The target was competence protein ComEA from Halomonadaceae.

Target sequence: MSTYLLSPLLAVLLTLAQPATALEPEPIDVNTATIEQLVHLPGIGPAKAQAIIAEREANGPFLDAMDLTRTEGIGAATVSLLEQHLSF

Starting antibody Fv, numbered sequentially along each chain: VH: EVQLVESGGGLVKPGGSLRLSCAASGFTFSSHMMHWVRQTPEKRLEWVATILRGGGRGYFPDSVKGRFTISRDNAKNSLYLQMNSLRAEDTAVYYCARLIYYPLSPYDYPYDVWGQGTTVTVSS VL: DIVMTQTPLSLSVTPGQPASISCKSSQRLLDDNGVTGLNWYLQKPGQSPQLLIYYVSNRASGVPDRFSGSGSGTDFTLKISRVEAEDVGVYYCMQMYELPFTFGGGTKVEIK

This is the structural model for those sequences.
């Protein structure tokens, strides 16, 4: 008779794996990103990319995604779109 | 079915503490910002707290900043509100909510999800 | 903080007649990636708030087309073209552009 050697913890880890690798490019660090990197973010065109850079230079680095709302033209809707694509 | 269920409300004296919980089901909890919104006895709605998808620091109005903290456990599909130094004006029904944002994601359906609320009464 | 002022505070409406609710913000609600973060909620008696209109003019799923939203800048309006008994409750506007997120004071709609 064969016996199962998988631990319950290992089986749980396998079942909790998210298929995130299919949809998620590598996060962009908004505090060091170039304008060329920023314009690839969803909802960020050249004007918003320039505003992001100007805001971080004038008032310091961003602490997290919601902190981007310091930037004119970036509100909660834009943040909800961006959050999974960013690092800090 | 998409659902949020709050718990942990009750009667507490001024200066006391309470911890609210919210259990999420029927959607990918870890993919959404989460919020607490309260409704006062006068039926005013007040935003209380926001937490980002991955957790981290919370965001709060000045009325509760420094007294409330928000947290989440994405492995347990759970949202929490720790309320300290409670005051009479914190008396309200507290709702756990997933609020709609402009979606470039077609997966934000249904648009909003609100729980049934849990009642907090702060009274001497 | 952005103050949201709703008028009127209450409406008593004959069934089948139109209703209009105003929501004014203390400062302009700016464009946020092509949308304006102004939503409308209905709280029916004994229920949680439910989303009615999002981003000024978009009806949430299942909301009848007798509900419409409009406005820009600081002035926003919810209209009900023909009020029905099921429309009774308190209507709230909410801005979700800028923290702190803020609600209007509510408009109670009743049937005459």
């Amino acid at each position: 008779m064969s016996t199962y050697l998988l631990s319950p913890l290992l089986a749980v880890l396998l079942t909790l794996a998210q298929p995130a690798t299919a949809l998620e490019p590598e996060p962009i660090d908004v505090n060091t990103a170039t304008i060329e990197q920023l314009v690839h973010l969803p909802g960020i065109g050249p004007a918003k990319a320039q505003a992001i850079i100007a805001e971080r230079e004038a008032n310091g680095p961003f602490l997290d995604a919601m902190d981007l709302t310091r930037t004119e033209g970036i509100g909660a809707a834009t943040v909800s779109l961006l959050e999974q694509h960013l690092s800090f | 079915e998409v659902q949020l269920v709050e718990s942990g409300g009750g009667l507490v004296k001024p200066g006391g503490s309470l911890r609210l919980s919210c259990a999420a089901s029927g959607f990918t909890f870890s993919s959404h910002m989460m919020h607490w919104v309260r409704q006062t006895p006068e039926k005013r709605l007040e935003w209380v707290a926001t937490i980002l998808r991955g957790g981290g620091r919370g965001y709060f109005p000045d009325s509760v900043k420094g007294r409330f903290t928000i947290s989440r456990d994405n492995a347990k599909n759970s949202l929490y509100l720790q309320m300290n130094s409670l005051r009479a004006e914190d008396t309200a029904v507290y709702y756990c909510a997933r609020l709609i944002y402009y979606p470039l994601s077609p997966y934000d359906y249904p648009y909003d999800v609100w729980g049934q609320g849990t009642t907090v009464t702060v009274s001497s | 903080d952005i103050v949201m002022t709703q008028t009127p505070l209450s409406l008593s409406v004959t069934p089948g007649q139109p209703a209009s609710i105003s929501c004014k913000s203390s400062q302009r609600l700016l464009d946020d990636n092509g949308v304006t973060g102004l939503n409308w909620y209905l709280q029916k008696p004994g229920q949680s708030p439910q989303l009615l209109i999002y981003y000024v003019s978009n009806r949430a799923s299942g909301v009848p087309d007798r509900f419409s939203g409009s406005g820009s800048g600081t002035d926003f309006t919810l209209k009900i073209s023909r009020v029905e008994a099921e429309d009774v409750g308190v209507y709230y506007c909410m801005q979700m552009y800028e923290l702190p997120f803020t609600f209007g004071g509510g408009t109670k709609v009743e049937i005459k």

All structures and outcomes here were predicted by computation, and none was measured.

## Mutant 1

Heavy-chain Y102Q with light-chain D32F was predicted to impair binding. The pair removed an aromatic ring from CDR-H3 and put one in place of a CDR-L1 carboxylate. Neither this mutant nor the starting design, which served as the template, could be placed reliably on the target, so contacts offered no explanation.

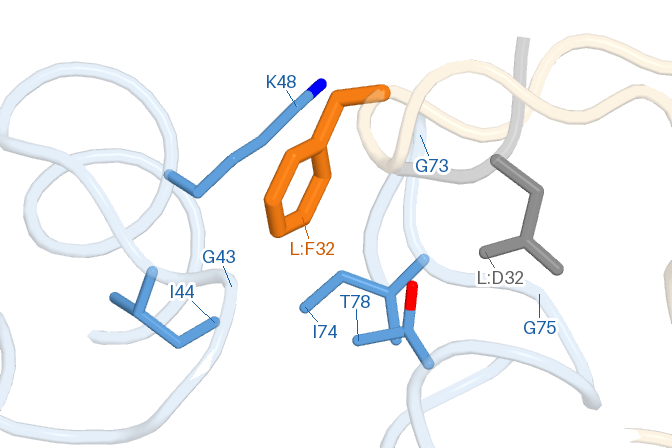
Light-chain D32F near target Lys48, Gly73 and Thr78, with the old side chain gray, the new one orange and target residues blue. In every panel, a dashed line is a polar contact in that particular model; a bond that most other predictions lack is treated as absent in the text.

## Mutant 2

Light-chain D32K ranked lower than the template. Reversing this CDR-L1 charge left the binding mode unresolved.

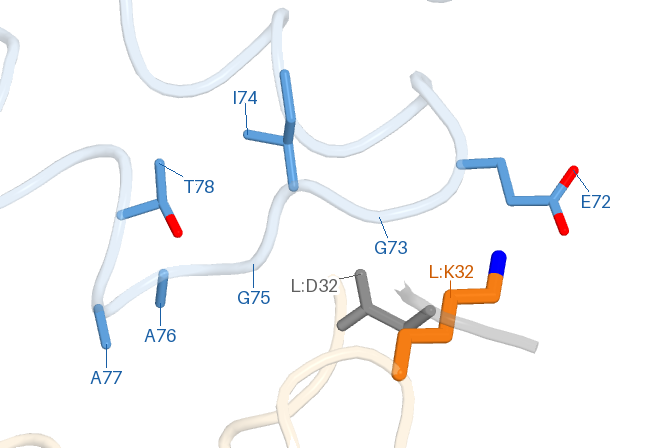
Light-chain D32K beside target residues Glu72 to Thr78.

## Mutant 3

Heavy-chain R53K and R57G gave a predicted loss. One CDR-H2 position kept its positive charge and the other lost its side chain, but no dependable pose showed which mattered.

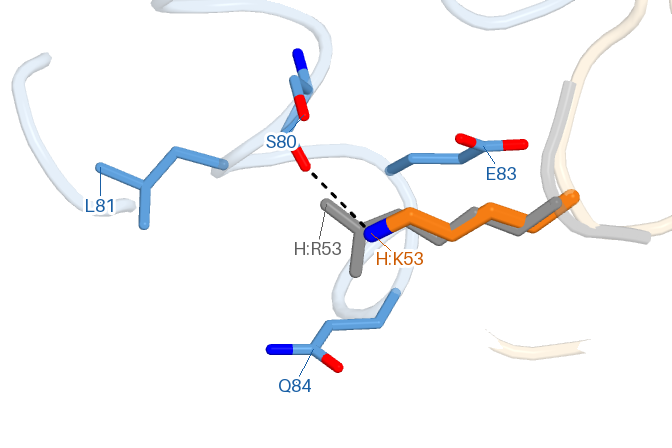
Heavy-chain R53K with target Ser80, Leu81, Glu83 and Gln84.

## Mutant 4

With heavy-chain L52S and Y101F, the modelled interaction got weaker. CDR-H2 lost hydrophobic bulk and CDR-H3 a hydroxyl, while the placement stayed uncertain.

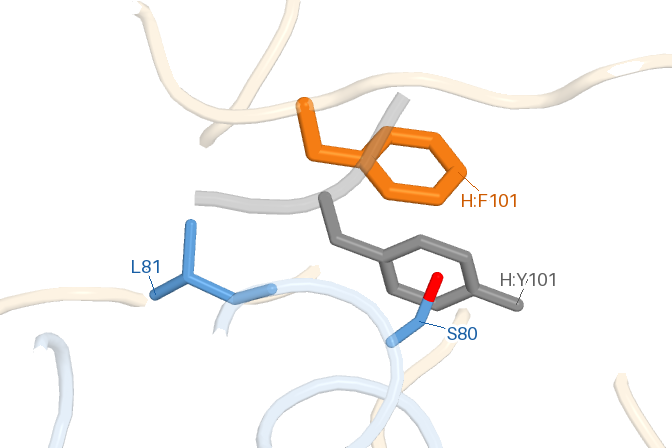
Heavy-chain Y101F near target Ser80 and Leu81, with the old binder overlaid on the new pose.

## Mutant 5

The predicted effect of heavy-chain R53Q plus light-chain D31H was negative. Each removed a charge, from CDR-H2 and CDR-L1 respectively, but there were no trustworthy contacts to compare.

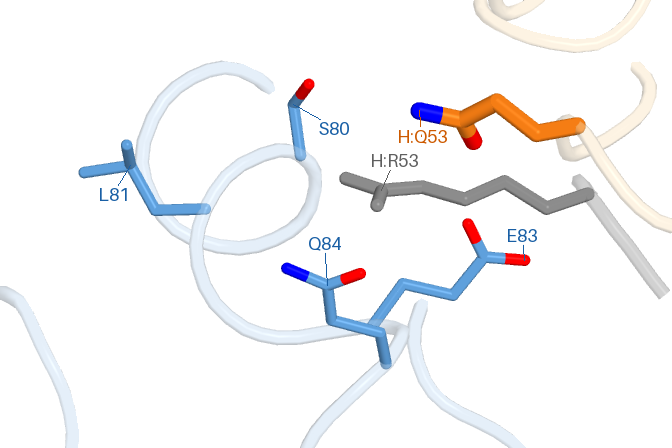
Heavy-chain R53Q near target Ser80, Glu83 and Gln84.

## Mutant 6

Heavy-chain Y102L with light-chain D32L ranked lower. Placing aliphatic side chains in CDR-H3 and CDR-L1 did not settle the antibody's position.

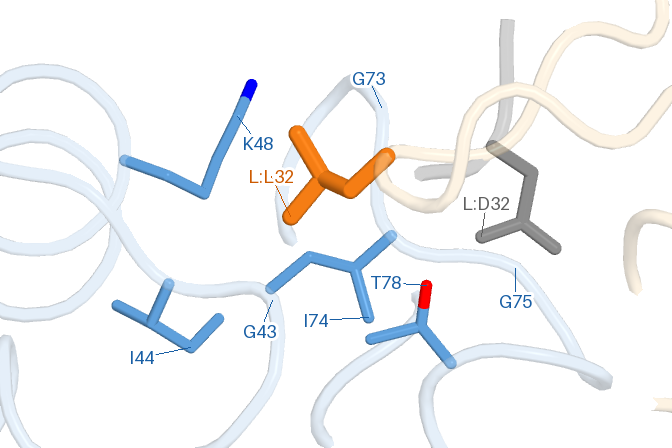
Light-chain D32L near target Lys48, Gly73 and Thr78.

## Mutant 7

Light-chain Y97F was predicted to impair binding. Only a CDR-L3 hydroxyl was removed, and the complex was too uncertain to reveal its role.

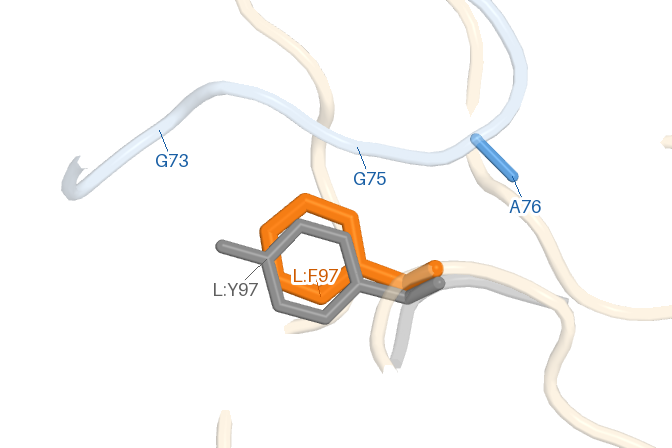
Light-chain Y97F with target Gly73, Gly75 and Ala76.

## Mutant 8

Combining heavy-chain L52S with light-chain V35I weakened the modelled interaction. A CDR-H2 side chain shrank and a CDR-L1 side chain grew, again without a reliable pose. The starting design remained the template.

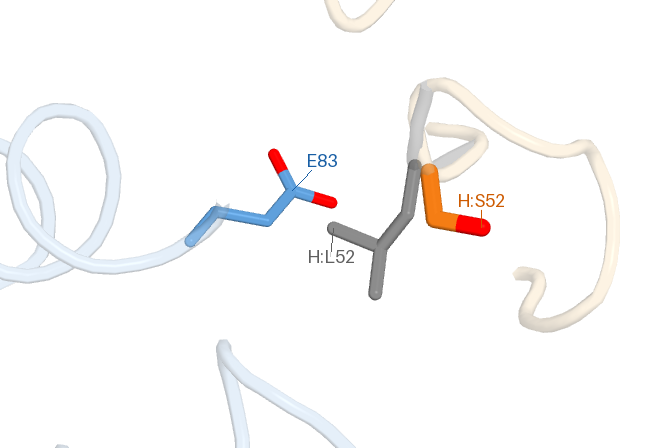
Heavy-chain L52S near target Glu83, with the old binder overlaid on the new pose.

## Mutant 9

Light-chain D32S and E98L produced a large predicted gain, and this mutant became the template. The antibody now had a defined pose. In CDR-L1, Ser32 lay against target Lys48, hydrogen-bonded to target Thr78 and formed a backbone-to-backbone hydrogen bond with target Gly73. In CDR-L3, Leu98 rested on target Thr69.

A small hydroxyl probably suited the target loop, while leucine could cover a threonine without burying a charge. Because the substitutions came together, neither could take the credit alone.

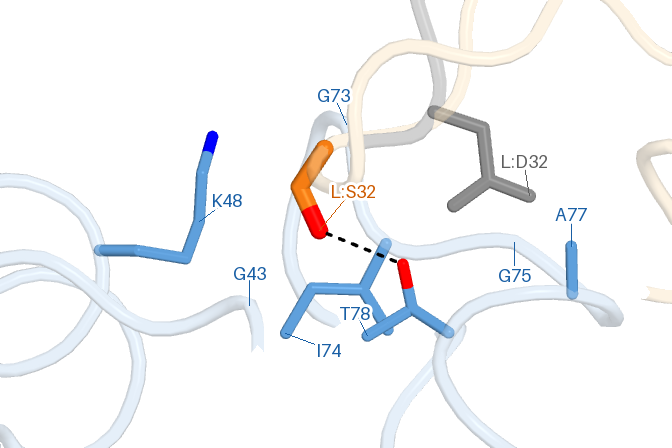
Light-chain D32S with target Lys48, Gly73 and Thr78.

## Mutant 10

Heavy-chain L52H with the light-chain reversion S32D ranked far lower. Light-chain Asp32 kept the backbone bond to target Gly73 and gained a salt bridge to Lys48, but lacked serine's bond to Thr78. Heavy-chain Leu52 had touched target Asp64, Met66 and Glu83, and histidine exchanged the Glu83 contact for Ala65.

Nearby, heavy-chain Arg53 lost backbone-mediated hydrogen bonds with target Ser80 and Glu83, and heavy-chain Met33 left target Val79. The new salt bridge apparently could not offset these losses, though either substitution might have dominated.

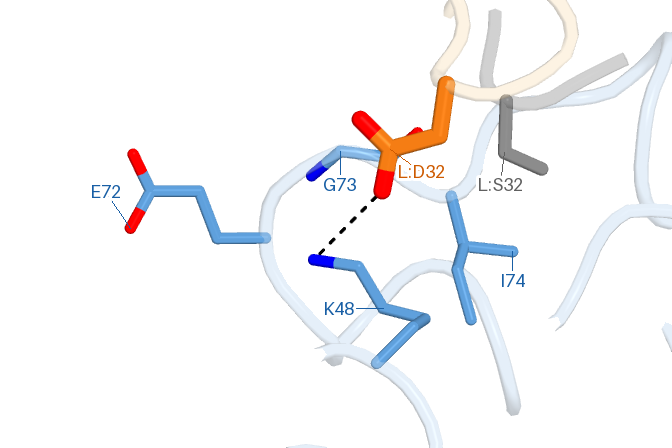
Light-chain S32D near target Lys48 and Gly73, with the old binder overlaid on the new pose.

## Mutant 11

Light-chain D31H and S32N caused a large predicted loss, and the pose became unreliable. In the template, light-chain Asp31 hydrogen-bonded to the target backbone from Gly75 through Thr78, where a loop entered a helix. A carboxylate suits the exposed amide groups at the start of a helix, and histidine probably could not replace it. Losing serine at light-chain position 32 may also have contributed.

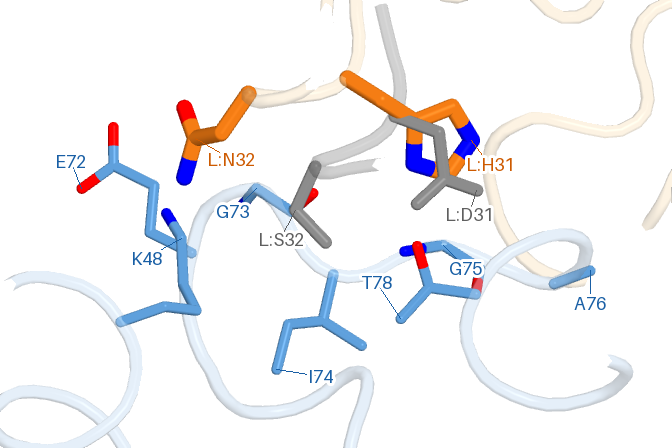
Light-chain D31H and S32N overlaid on the earlier pose, near target Lys48, Gly73, Gly75 and Thr78.

## Mutant 12

Heavy-chain M33W was predicted to improve binding and was carried into the template. Methionine at this CDR-H1 position had contacted target Met66, Val79 and Ser80. Tryptophan kept those partners, reached target Ala76 and hydrogen-bonded to target Glu83. Its broad indole ring probably covered the helical surface better while offering an NH to the carboxylate.

The surroundings also shifted. Heavy-chain Pro103 met target Leu81, while heavy-chain Leu52 withdrew from target Asp64 and Met66, and heavy-chain Tyr101 from target Ala76.

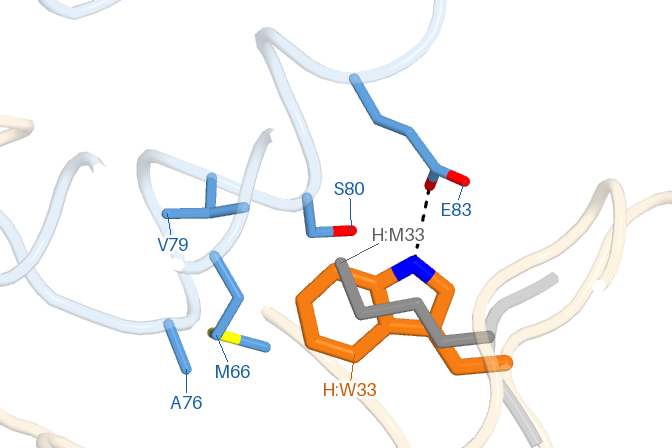
Heavy-chain M33W among target Met66, Ala76, Val79, Ser80 and Glu83.

## Mutant 13

The modelled interaction got stronger with heavy-chain Y101Q and light-chain L99P, and both joined the template. In CDR-H3, tyrosine had leaned on target Ser80, which glutamine only grazed. In CDR-L3, proline contacted target Met66 just as leucine had. These contacts did not explain the gain. Proline may have stiffened its loop, but it was not tested alone.

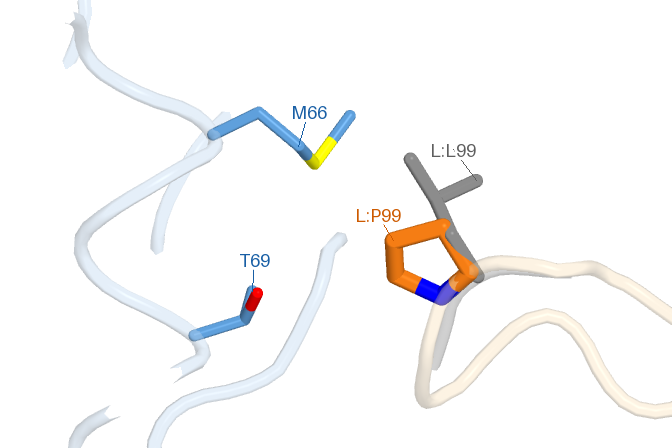
Light-chain L99P with target Met66 and Thr69.

## Mutant 14

Light-chain V35I left predicted binding about the same and was not kept. Valine in CDR-L1 had only brushed target Ala77, whereas the larger isoleucine sat against it. That extra contact seemed to be worth little.

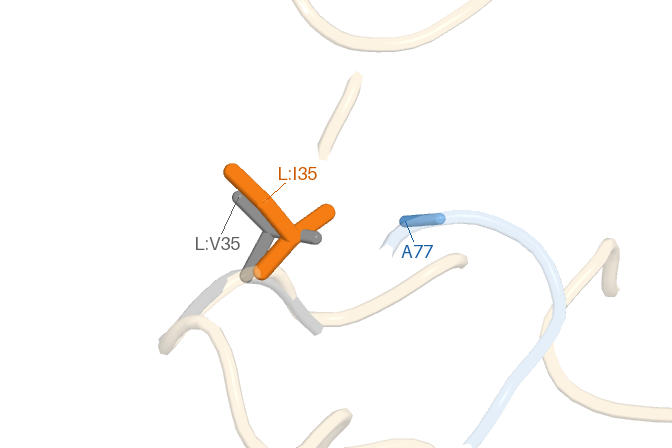
Light-chain V35I beside target Ala77.

## Mutant 15

The predicted effect of heavy-chain Y59N was roughly neutral, so the template stood. Tyrosine in CDR-H2 had contacted target Asp64 and Met66 and hydrogen-bonded to the former. Asparagine retained only the Met66 contact, while light-chain Pro99 reached target Thr69. The ring and its hydrogen bond thus appeared dispensable.

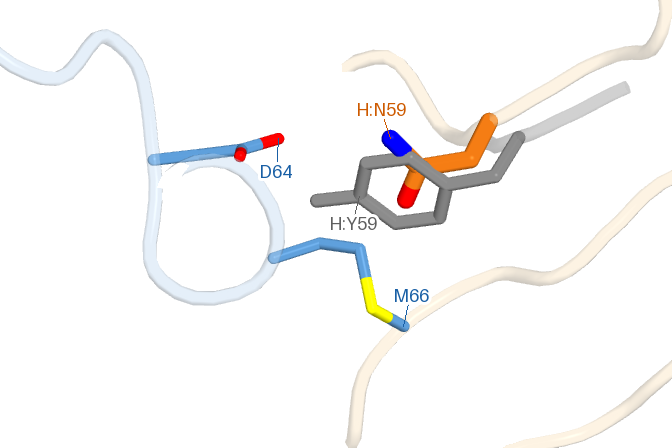
Heavy-chain Y59N with target Asp64 and Met66.

## Mutant 16

Heavy-chain Y59W with light-chain L30R ranked about level with the template and was not adopted. Tryptophan preserved tyrosine's contacts and added target Asp67, while light-chain position 30 only skimmed target Gly73 with either side chain. Other binder residues gained packing around target Met66 and Thr69, but heavy-chain Arg57 lost its salt bridge to target Asp64. These changes may have cancelled out.

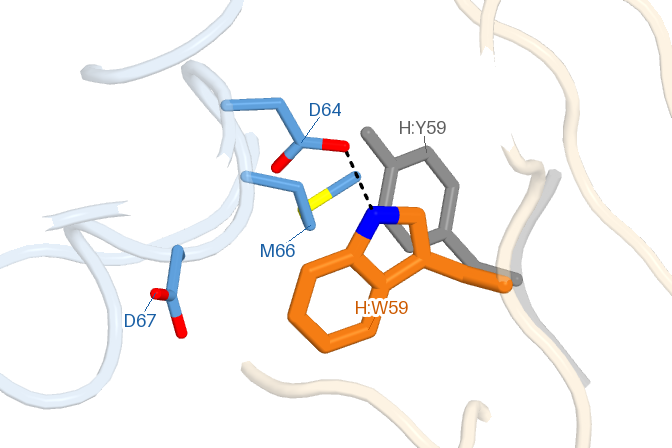
Heavy-chain Y59W with target Asp64, Met66 and Asp67.

## Mutant 17

Heavy-chain Y59I and light-chain D31H gave a predicted loss, leaving the template unchanged. Isoleucine kept target Met66 but lost Asp64, much as the tolerated asparagine had. Histidine made no lasting target contact, giving up aspartate's whole network at the start of the helix. Light-chain Ser32 also lost its bond to target Gly73, and light-chain Asn33 left target Ala77 and changed how it bonded to Thr78. D31H was therefore the likelier cause, although it was never isolated.

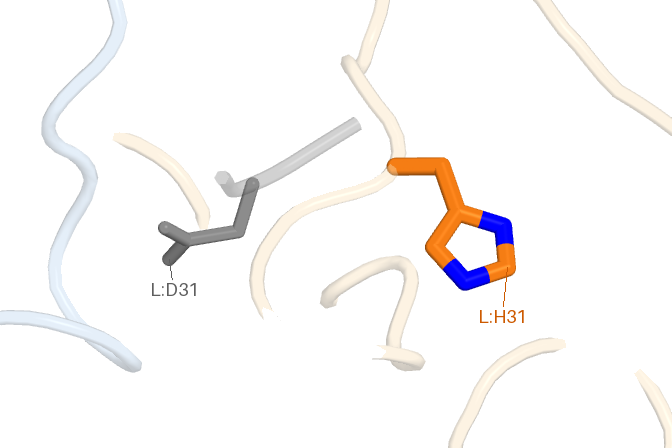
Light-chain D31H, with the old binder overlaid on the new pose and no target residue near enough to draw.

## The best design

Mutant 13 was the best design overall and ranked far higher than the start. It carried heavy-chain M33W and Y101Q with light-chain D32S, E98L and L99P, and its interface was predicted with confidence.

Final sequence: VH: EVQLVESGGGLVKPGGSLRLSCAASGFTFSSHWMHWVRQTPEKRLEWVATILRGGGRGYFPDSVKGRFTISRDNAKNSLYLQMNSLRAEDTAVYYCARLIQYPLSPYDYPYDVWGQGTTVTVSS VL: DIVMTQTPLSLSVTPGQPASISCKSSQRLLDSNGVTGLNWYLQKPGQSPQLLIYYVSNRASGVPDRFSGSGSGTDFTLKISRVEAEDVGVYYCMQMYLPPFTFGGGTKVEIK

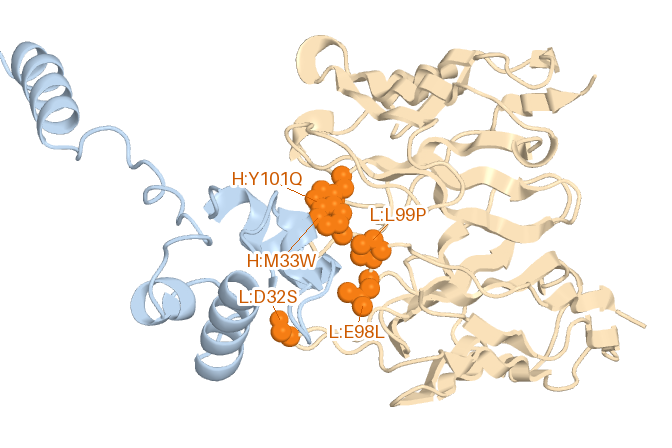
The final complex, with the target pale blue, the binder pale orange and side chains that differ from the start as orange spheres.

On the light-chain side, the predictions favored small polar residues against the target segment from Gly73 to Thr78: a carboxylate at position 31 to cap the helix, and serine at 32. Light-chain Tyr97 lay along the same segment, while nonpolar Leu98 and Pro99 covered target Thr69 and Met66.

On the heavy-chain side, they favored a large aromatic hydrogen-bond donor at position 33, between target Met66 and Glu83. This was the only predicted gain traced to a single substitution. Heavy-chain Leu52 and positively charged Arg53 engaged target Glu83, and heavy-chain Tyr102 and Pro103 covered target Leu81, although their individual contributions were not established. Heavy-chain position 59 and light-chain position 35 tolerated change without benefit.

The predictions argued against lysine at light-chain 32 and phenylalanine at light-chain 97, at least in the starting design. On the less direct evidence of paired substitutions, they also disfavored histidine at light-chain 31, acidic or bulkier replacements for light-chain Ser32, and the replacements tried for heavy-chain Leu52, Arg53 and Tyr102.